# Redesigning a Minibinder Against an SRPBCC Family Protein

The starting design was a helical minibinder of 82 residues, and it had no well-defined position on its target, an SRPBCC family protein from Pedobacter.

Target: MKNQDIEITVLIKAPVTKIWNAISSVEEMKNWYFTLKDFKPVPGFKFKFWAGPDEKQYLHCCEVIDVEPLKRLSYTWRYEGFPGNSLVIWILEEQQNNHTLLILKHVDVETLKNEYPAFDPENFVAGWKSITHNLKEYAER

Starting design: SNPIIELIFSVVKILLEFLKELVEKGKLSPEEIKIFQNVADIVYDLLEEAREQAKTEEEKKEVKKLRKKLLKIFVKFNKNNQ

Backbone model:
């Protein structure tokens, strides 16, 4: 079961402080992530947003769980009206030359699977690869 | 009684009826989906406020009842708009 968790690693040629600001500020998120109405990196903060592949719209419901500035941010990830719950974890590891190793984990993603193909694990992998690529491009500019 | 939570309940009930009628149409147009999204977001915010304001067991039960109505509406919305 745990071998179905998603893990994506990306080397970003930018300092860890820049990456942290990019993943913890709603104003910066607009440039690379989903457009959130608000975001605070504080455990218990709840946020919701509409998004989906192929012009379909699903309501994502998330709650911040763990915050260690410059190192780790995690929030739950579920869909209103669908079964399952999961955890998204952003991990930042400082590297030489002011580079950052970004690790994205999506734990228990298999619990989100249902009768609709949009929730198949390979679609989540593709989505996170695109999102982490966008973060890399944003942060390296 | 808390007049703020009673106002919230009244508004939420109206908005839930609107959402229910909207999803009864079946598959929604892009414009109707935007309307559903906007109204659903308002209902979510109001229900979270009601949850925070609820003090009595009766108020807490009402919040749970309204949340269940919203969930049923979402199940139908999701089913119809694939």
């Amino acid at each position: 079961m745990k071998n179905q968790d998603i893990e994506i690693t990306v080397l970003i040629k930018a300092p860890v402080t820049k990456i942290w600001n990019a993943i913890s500020s709603v104003e910066e998120m607009k440039n690379w992530y989903f457009t959130l109405k608000d975001f605070k990196p504080v455990p218990g903060f709840k946020f919701k947003f509409w998004a989906g592949p192929d012009e379909k719209q699903y309501l994502h419901c998330c709650e911040v769980i763990d915050v260690e500035p410059l190192k780790r941010l995690s929030y739950t990830w579920r869909y209103e009206g669908f079964p399952g719950n999961s955890l998204v974890i952003w991990i930042l590891e400082e590297q030489q030359n002011n580079h950052t190793l970004l690790i994205l984990k999506h734990v228990d993603v298999e619990t989100l699977k249902n009768e609709y193909p949009a929730f198949d694990p390979e679609n989540f992998v593709a989505g996170w690869k695109s999102i982490t690529h966008n973060l890399k491009e944003y942060a390296e500019r | 009684s808390n007049p703020i939570i009673e106002l919230i309940f009244s508004v939420v009930k109206i908005l839930l009826e609107f959402l229910k009628e909207l999803v009864e149409k079946g598959k929604l147009s892009p414009e109707e989906i935007k309307i559903f999204q906007n109204v659903a977001d308002i209902v979510y915010d109001l229900l979270e406020e009601a949850r925070e304001q609820a003090k009595t067991e009766e108020e807490k039960k009402e919040v749970k009842k309204l949340r269940k109505k919203l969930l049923k509406i979402f199940v139908k919305f999701n089913k119809n708009n694939q």

All structures and changes in binding described here were computed, not measured. Each design was made from the running best and compared with it.

## 1. A40I/D41F/Y44K

Ala40, Asp41 and Tyr44, in the binder's second helix, had no assignable target partners. Replacing all three gave a design inferior by the score. It had no reliable pose either, so contacts could not explain the loss.

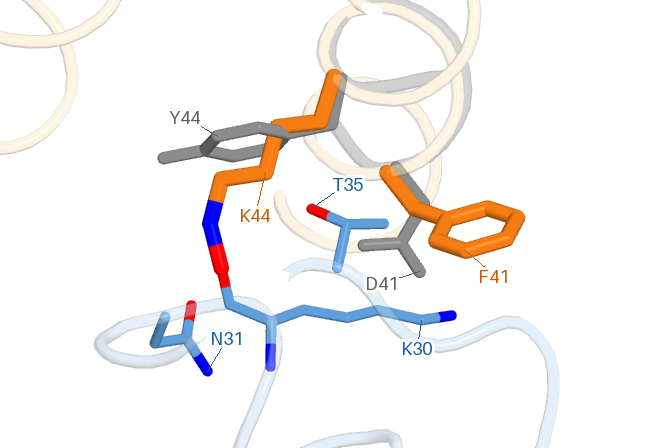
Y44K and D41F near target Lys30, Asn31 and Thr35, with the old binder laid onto the new pose (old side chains gray, new orange, target residues blue). Dashes in these pictures mark polar contacts in a single prediction; the text goes by what most predictions agree on, which may be fewer bonds.

## 2. Y44F

This replacement removed only the hydroxyl of binder Tyr44, whose partners were unknown. By the score it was inferior, and the binder's position remained uncertain.

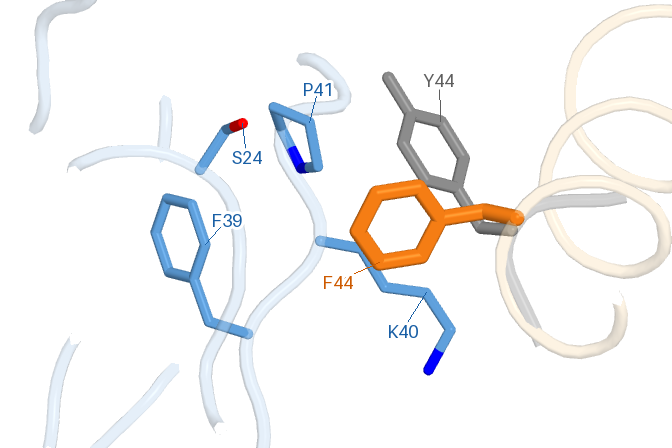
Y44F near target Ser24, Phe39, Lys40 and Pro41, old binder superposed on the new pose.

## 3. E48A/L71F/F74V

Binder Glu48 in helix 2 lost its charge, while in helix 3 Leu71 grew and Phe74 shrank. None had established contacts. The result was inferior by the score, with no dependable interface to interpret.

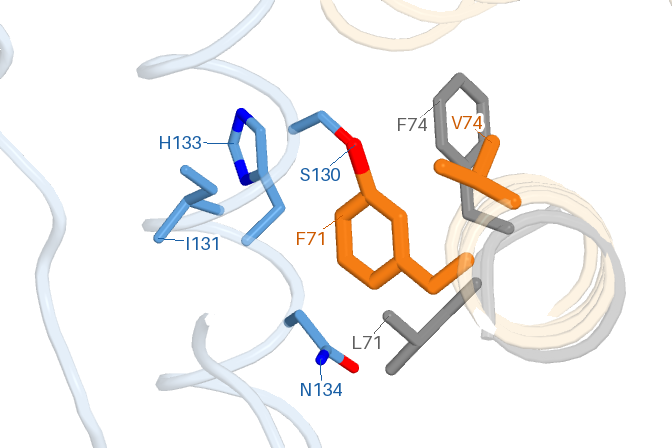
F74V and L71F near target Ser130, Ile131, His133 and Asn134, old binder superposed on the new pose.

## 4. F36H/D45N/F74H

Histidines replaced binder Phe36 and Phe74, and an amide replaced the acid of Asp45, all without known partners. This design proved inferior by the score and found no definite site.

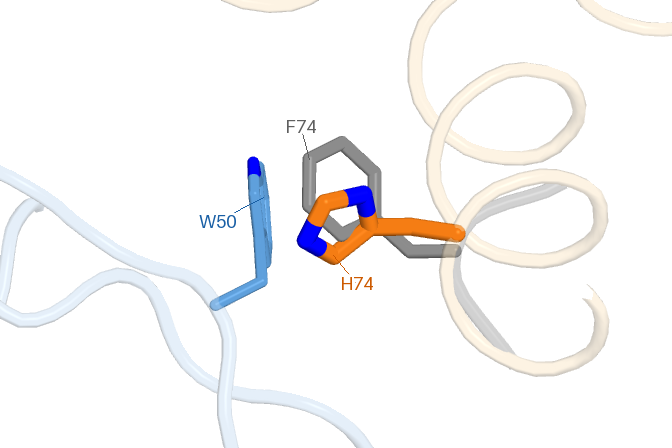
F74H near target Trp50, old binder superposed on the new pose.

## 5. Q37L/N78V/K79G

Binder Gln37 in helix 2 and Asn78 and Lys79 in helix 3, likewise unplaced, all lost their polar groups. The score marked the design inferior. Its placement stayed unresolved.

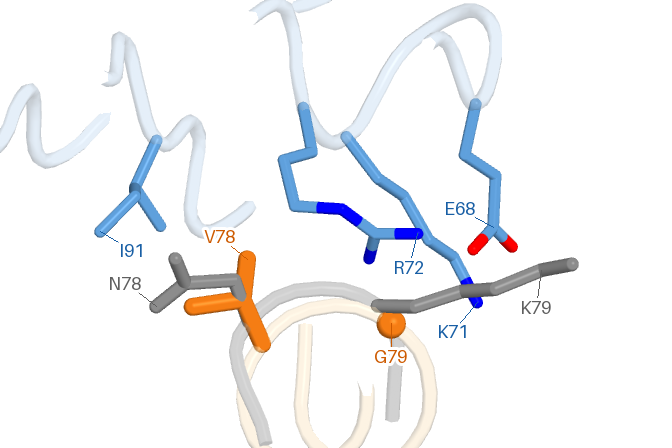
N78V and K79G near target Glu68, Lys71, Arg72 and Ile91, old binder superposed on the new pose.

## 6. F74L

Binder Phe74, with no identified partner, exchanged its ring for a smaller aliphatic side chain. The replacement was inferior by the score, and no trustworthy pose emerged.

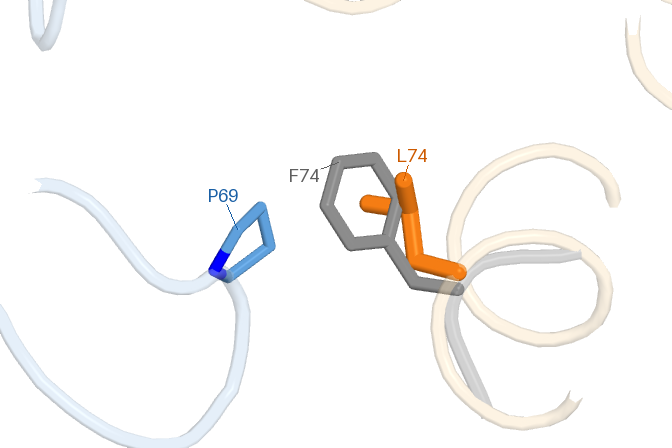
F74L near target Pro69, old binder superposed on the new pose.

## 7. F36M/Q37M/E48Q

Flexible methionines replaced binder Phe36 and Gln37, and Glu48 was neutralized. None had defined contacts. Inferior by the score and still without a clear pose, this design left the starting sequence as the running best.

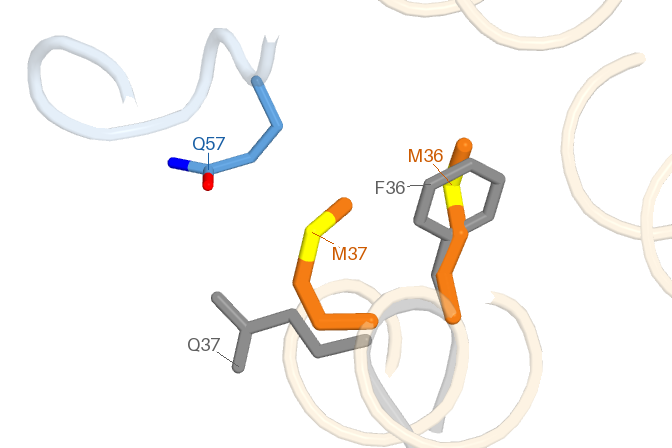
Q37M and F36M near target Gln57, old binder superposed on the new pose.

## 8. L71K/F74L/N78Y

Binder Leu71, Phe74 and Asn78 lay along one face of helix 3, with no known partners. The design was far superior by the score and became the running best.

The binder now had a defined site. Its Lys71 lay against target Glu80 and Gly81, and its Leu74 against target Trp50 and Glu80. Binder Tyr78 met target Gln57, Tyr58 and Phe82 and hydrogen-bonded to the backbone of Leu59 and Glu80. A ring bearing a hydroxyl plausibly suited this mixed aromatic and polar patch. Credit could not be divided, although design 6 showed that F74L alone was insufficient.

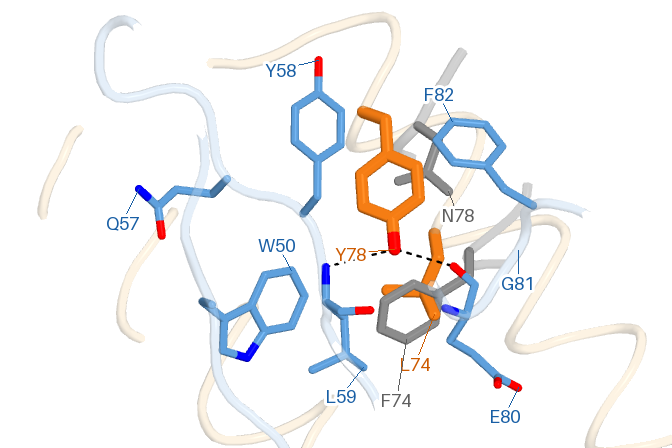
N78Y and F74L with target Trp50, Gln57, Tyr58, Leu59, Glu80, Gly81 and Phe82.

## 9. Q37K

Binder Gln37 rested on target Trp50 and hydrogen-bonded to target Gln57. Lysine was superior by the score and joined the running best. It kept both interactions and also packed against Gln57, probably because its longer chain offered more surface while retaining a hydrogen-bond donor.

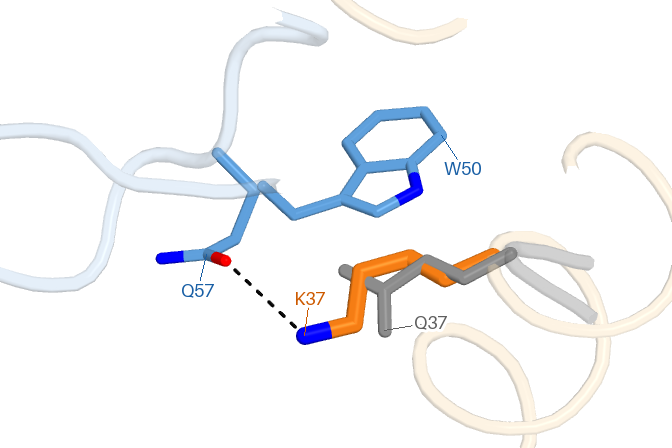
Q37K with target Trp50 and Gln57.

## 10. K37R/A40M/Q82A

Binder Lys37 and Ala40 both touched target Trp50, with Lys37 also bonded to Gln57. The binder's terminal Gln82 contacted target Lys56 and Tyr116 and hydrogen-bonded to Tyr58. The combination was inferior by the score.

Arg37 and Met40 retained their predecessors' partners, but Ala82 merely touched target Tyr58. Binder Leu74 gained contact with target Leu59, and the binder's Lys79 backbone bonded to target Tyr116. Losing the glutamine's interactions may have outweighed these gains, though no replacement was isolated.

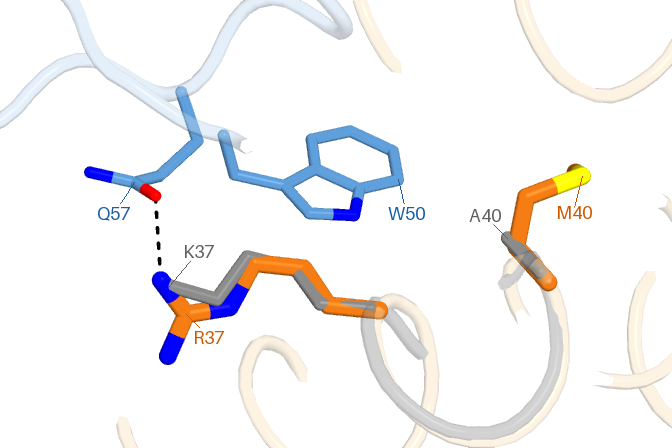
K37R and A40M with target Trp50 and Gln57.

## 11. K69E

This replacement reversed the charge of binder Lys69, a helix 3 residue with no lasting target contact. The design was essentially level by the score and was not retained. Glu69 also stayed clear of the target, which probably explained the indifference.

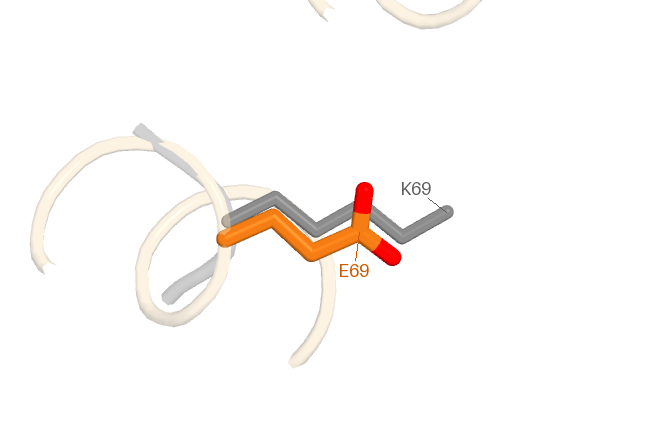
K69E, with no target residue close enough to draw.

## 12. R51Q/Y78Q/Q82E

Binder Arg51 in helix 2 sat near the like-charged target Lys46. Binder Tyr78 held its two backbone hydrogen bonds, and Gln82 contacted target Lys56, Tyr58 and Tyr116. By the score, the design was far inferior.

Gln51 left the interface, and Glu82 lost target Lys56. Gln78 still touched target Tyr58 and Phe82 but made neither backbone bond, a plausible cause that this combination could not establish. Relief of like-charge pairings and new contacts from binder Lys27 and Ile33 to target Glu55 did not compensate.

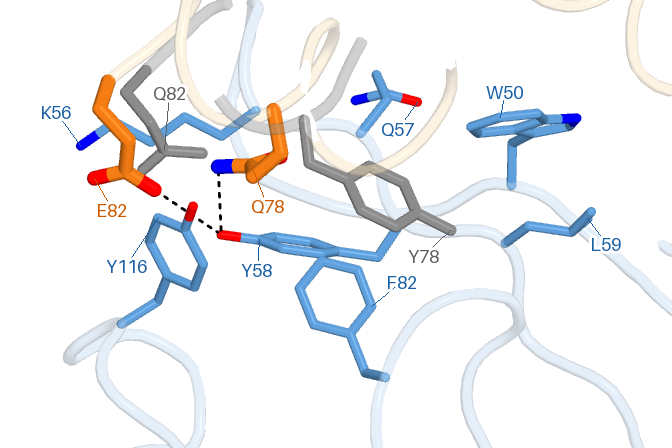
Y78Q and Q82E with target Trp50, Lys56, Gln57, Tyr58, Leu59, Phe82 and Tyr116.

## 13. D41L

Binder Asp41 formed a salt bridge with the target's Lys37, lay against target Lys48 and hydrogen-bonded to target Trp50. Leucine here was far inferior by the score.

It packed against Lys48 and Trp50 but could supply neither polar interaction, suggesting that this spot needed the carboxylate. Neighbors shifted too. Binder Ala40 lost target Trp50, the binder's Lys37 backbone bonded to that tryptophan, and binder Tyr44 traded target Cys61 and Arg78 for Leu59 and a hydrogen bond to Glu80.

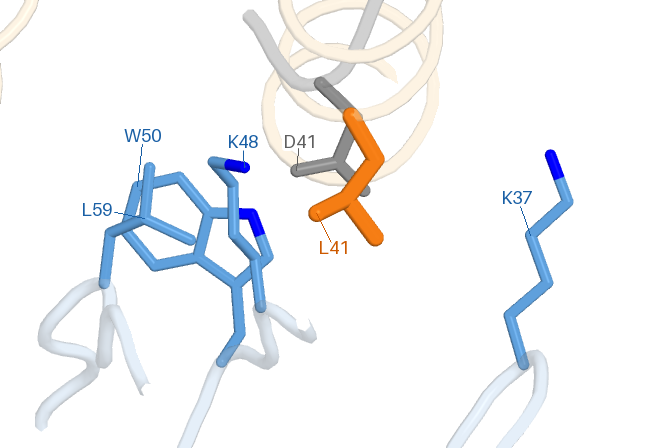
D41L with target Lys37, Lys48, Trp50 and Leu59.

## 14. S10K

Binder Ser10, in helix 1, had no persistent target partner. The score left the lysine design about equal, and the running best stood. Lys10 found no partner either, so its charge presumably mattered little.

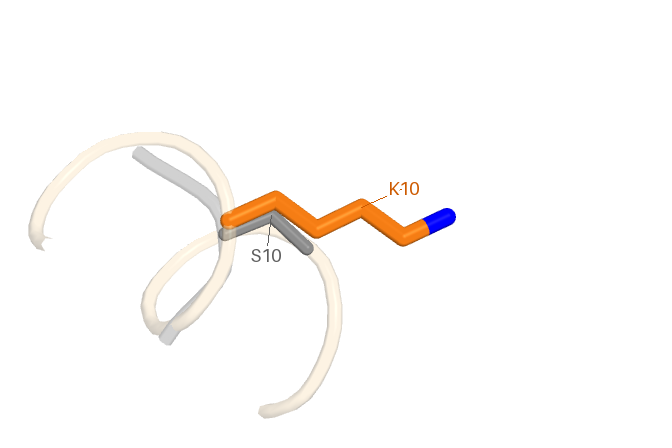
S10K, with no target residue within drawing range.

## 15. E48I/F77Y/Y78M

Binder Glu48 formed a salt bridge with target Lys46, Phe77 leaned on target Trp50 and Gln57, and Tyr78 bonded to the target backbone. Their joint replacement was far inferior by the score, and the pose became uncertain. Isoleucine could not form the salt bridge, nor methionine replace the hydroxyl, but individual effects were inseparable.

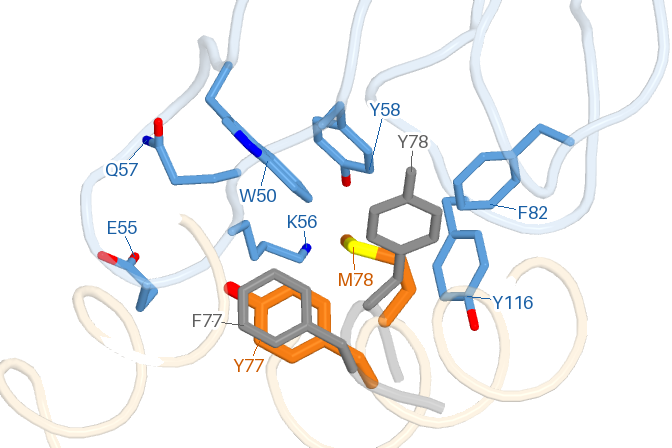
Y78M and F77Y with target Trp50, Glu55, Lys56, Gln57, Tyr58, Phe82 and Tyr116.

## 16. Y78F

Binder Tyr78 lay against target Tyr58 and Phe82 and bonded to the backbone of Leu59 and Glu80. Removing just its hydroxyl made the design far inferior by the score.

Phe78 kept both aromatic partners and added target Tyr116 and Phe119, while binder Ile33, Val75 and Lys79 also gained contacts. Both backbone bonds vanished, however. They apparently mattered more than the extra packing, a reading consistent with the glutamine and methionine designs.

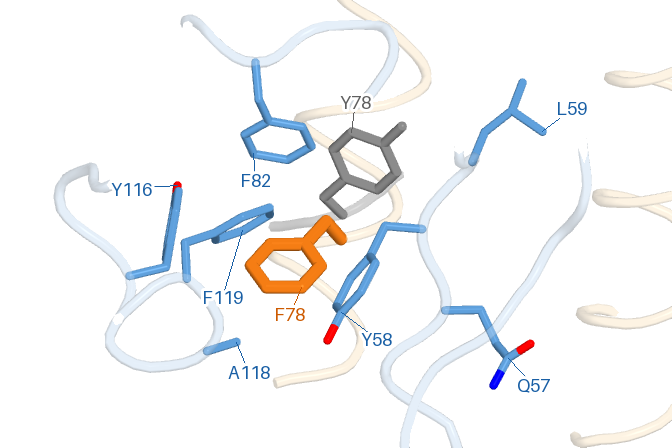
Y78F with target Gln57, Tyr58, Leu59, Phe82, Tyr116, Ala118 and Phe119.

## 17. K37E

Binder Lys37 packed against target Trp50 and Gln57 and hydrogen-bonded to the latter. Reversing its charge gave a design far inferior by the score, with no reliable pose. Unlike glutamine, lysine and arginine, glutamate could not donate a side-chain hydrogen bond, and it may also have repelled the binder's own Asp41 one turn away.

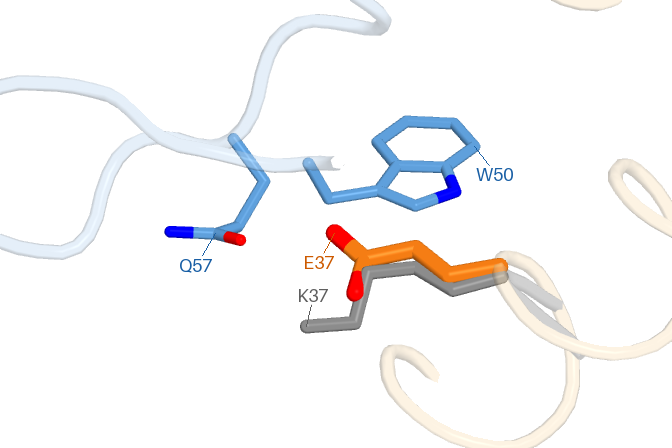
K37E near target Trp50 and Gln57, with the variant laid onto the earlier design's pose.

## The resulting design and its interface

Design 9, carrying Q37K/L71K/F74L/N78Y, was the best overall. It was far superior to the start by the score and had a confidently predicted interface.

Final design: SNPIIELIFSVVKILLEFLKELVEKGKLSPEEIKIFKNVADIVYDLLEEAREQAKTEEEKKEVKKLRKKLKKILVKFYKNNQ

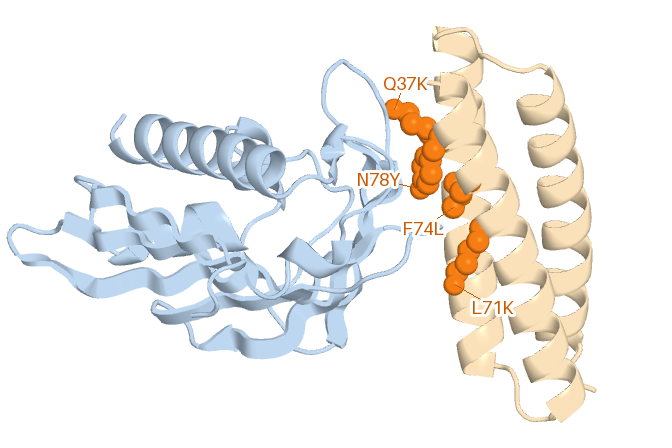
The final complex, with the target pale blue, the binder pale orange and side chains differing from the start as orange spheres.

The predictions favored binder helices 2 and 3 lying against the target's strands and adjoining loops. Binder Phe36, Lys37, Ala40, Leu74 and Phe77 gathered nonpolar surface around target Trp50, while binder Lys71 and Val75 covered target Gly81. Binder Tyr44 touched target Lys48, Cys61 and Glu80 and bonded to target Arg78. Salt bridges joined binder Asp45, Glu48 and Arg67 to target Lys48, Lys46 and Glu80, respectively.

Single replacements gave the firmest guidance. The predictions favored tyrosine at binder position 78 to reach the target backbone, aspartate at 41 to pair with target Lys37 and Trp50, and a long hydrogen-bond donor, lysine, at 37. Glutamine at 82 had weaker support, and positions 10 and 69 tolerated the changes tried. The predictions argued against an acid at binder position 37, and against trading the polar bonds at 41 or 78 for more hydrophobic packing.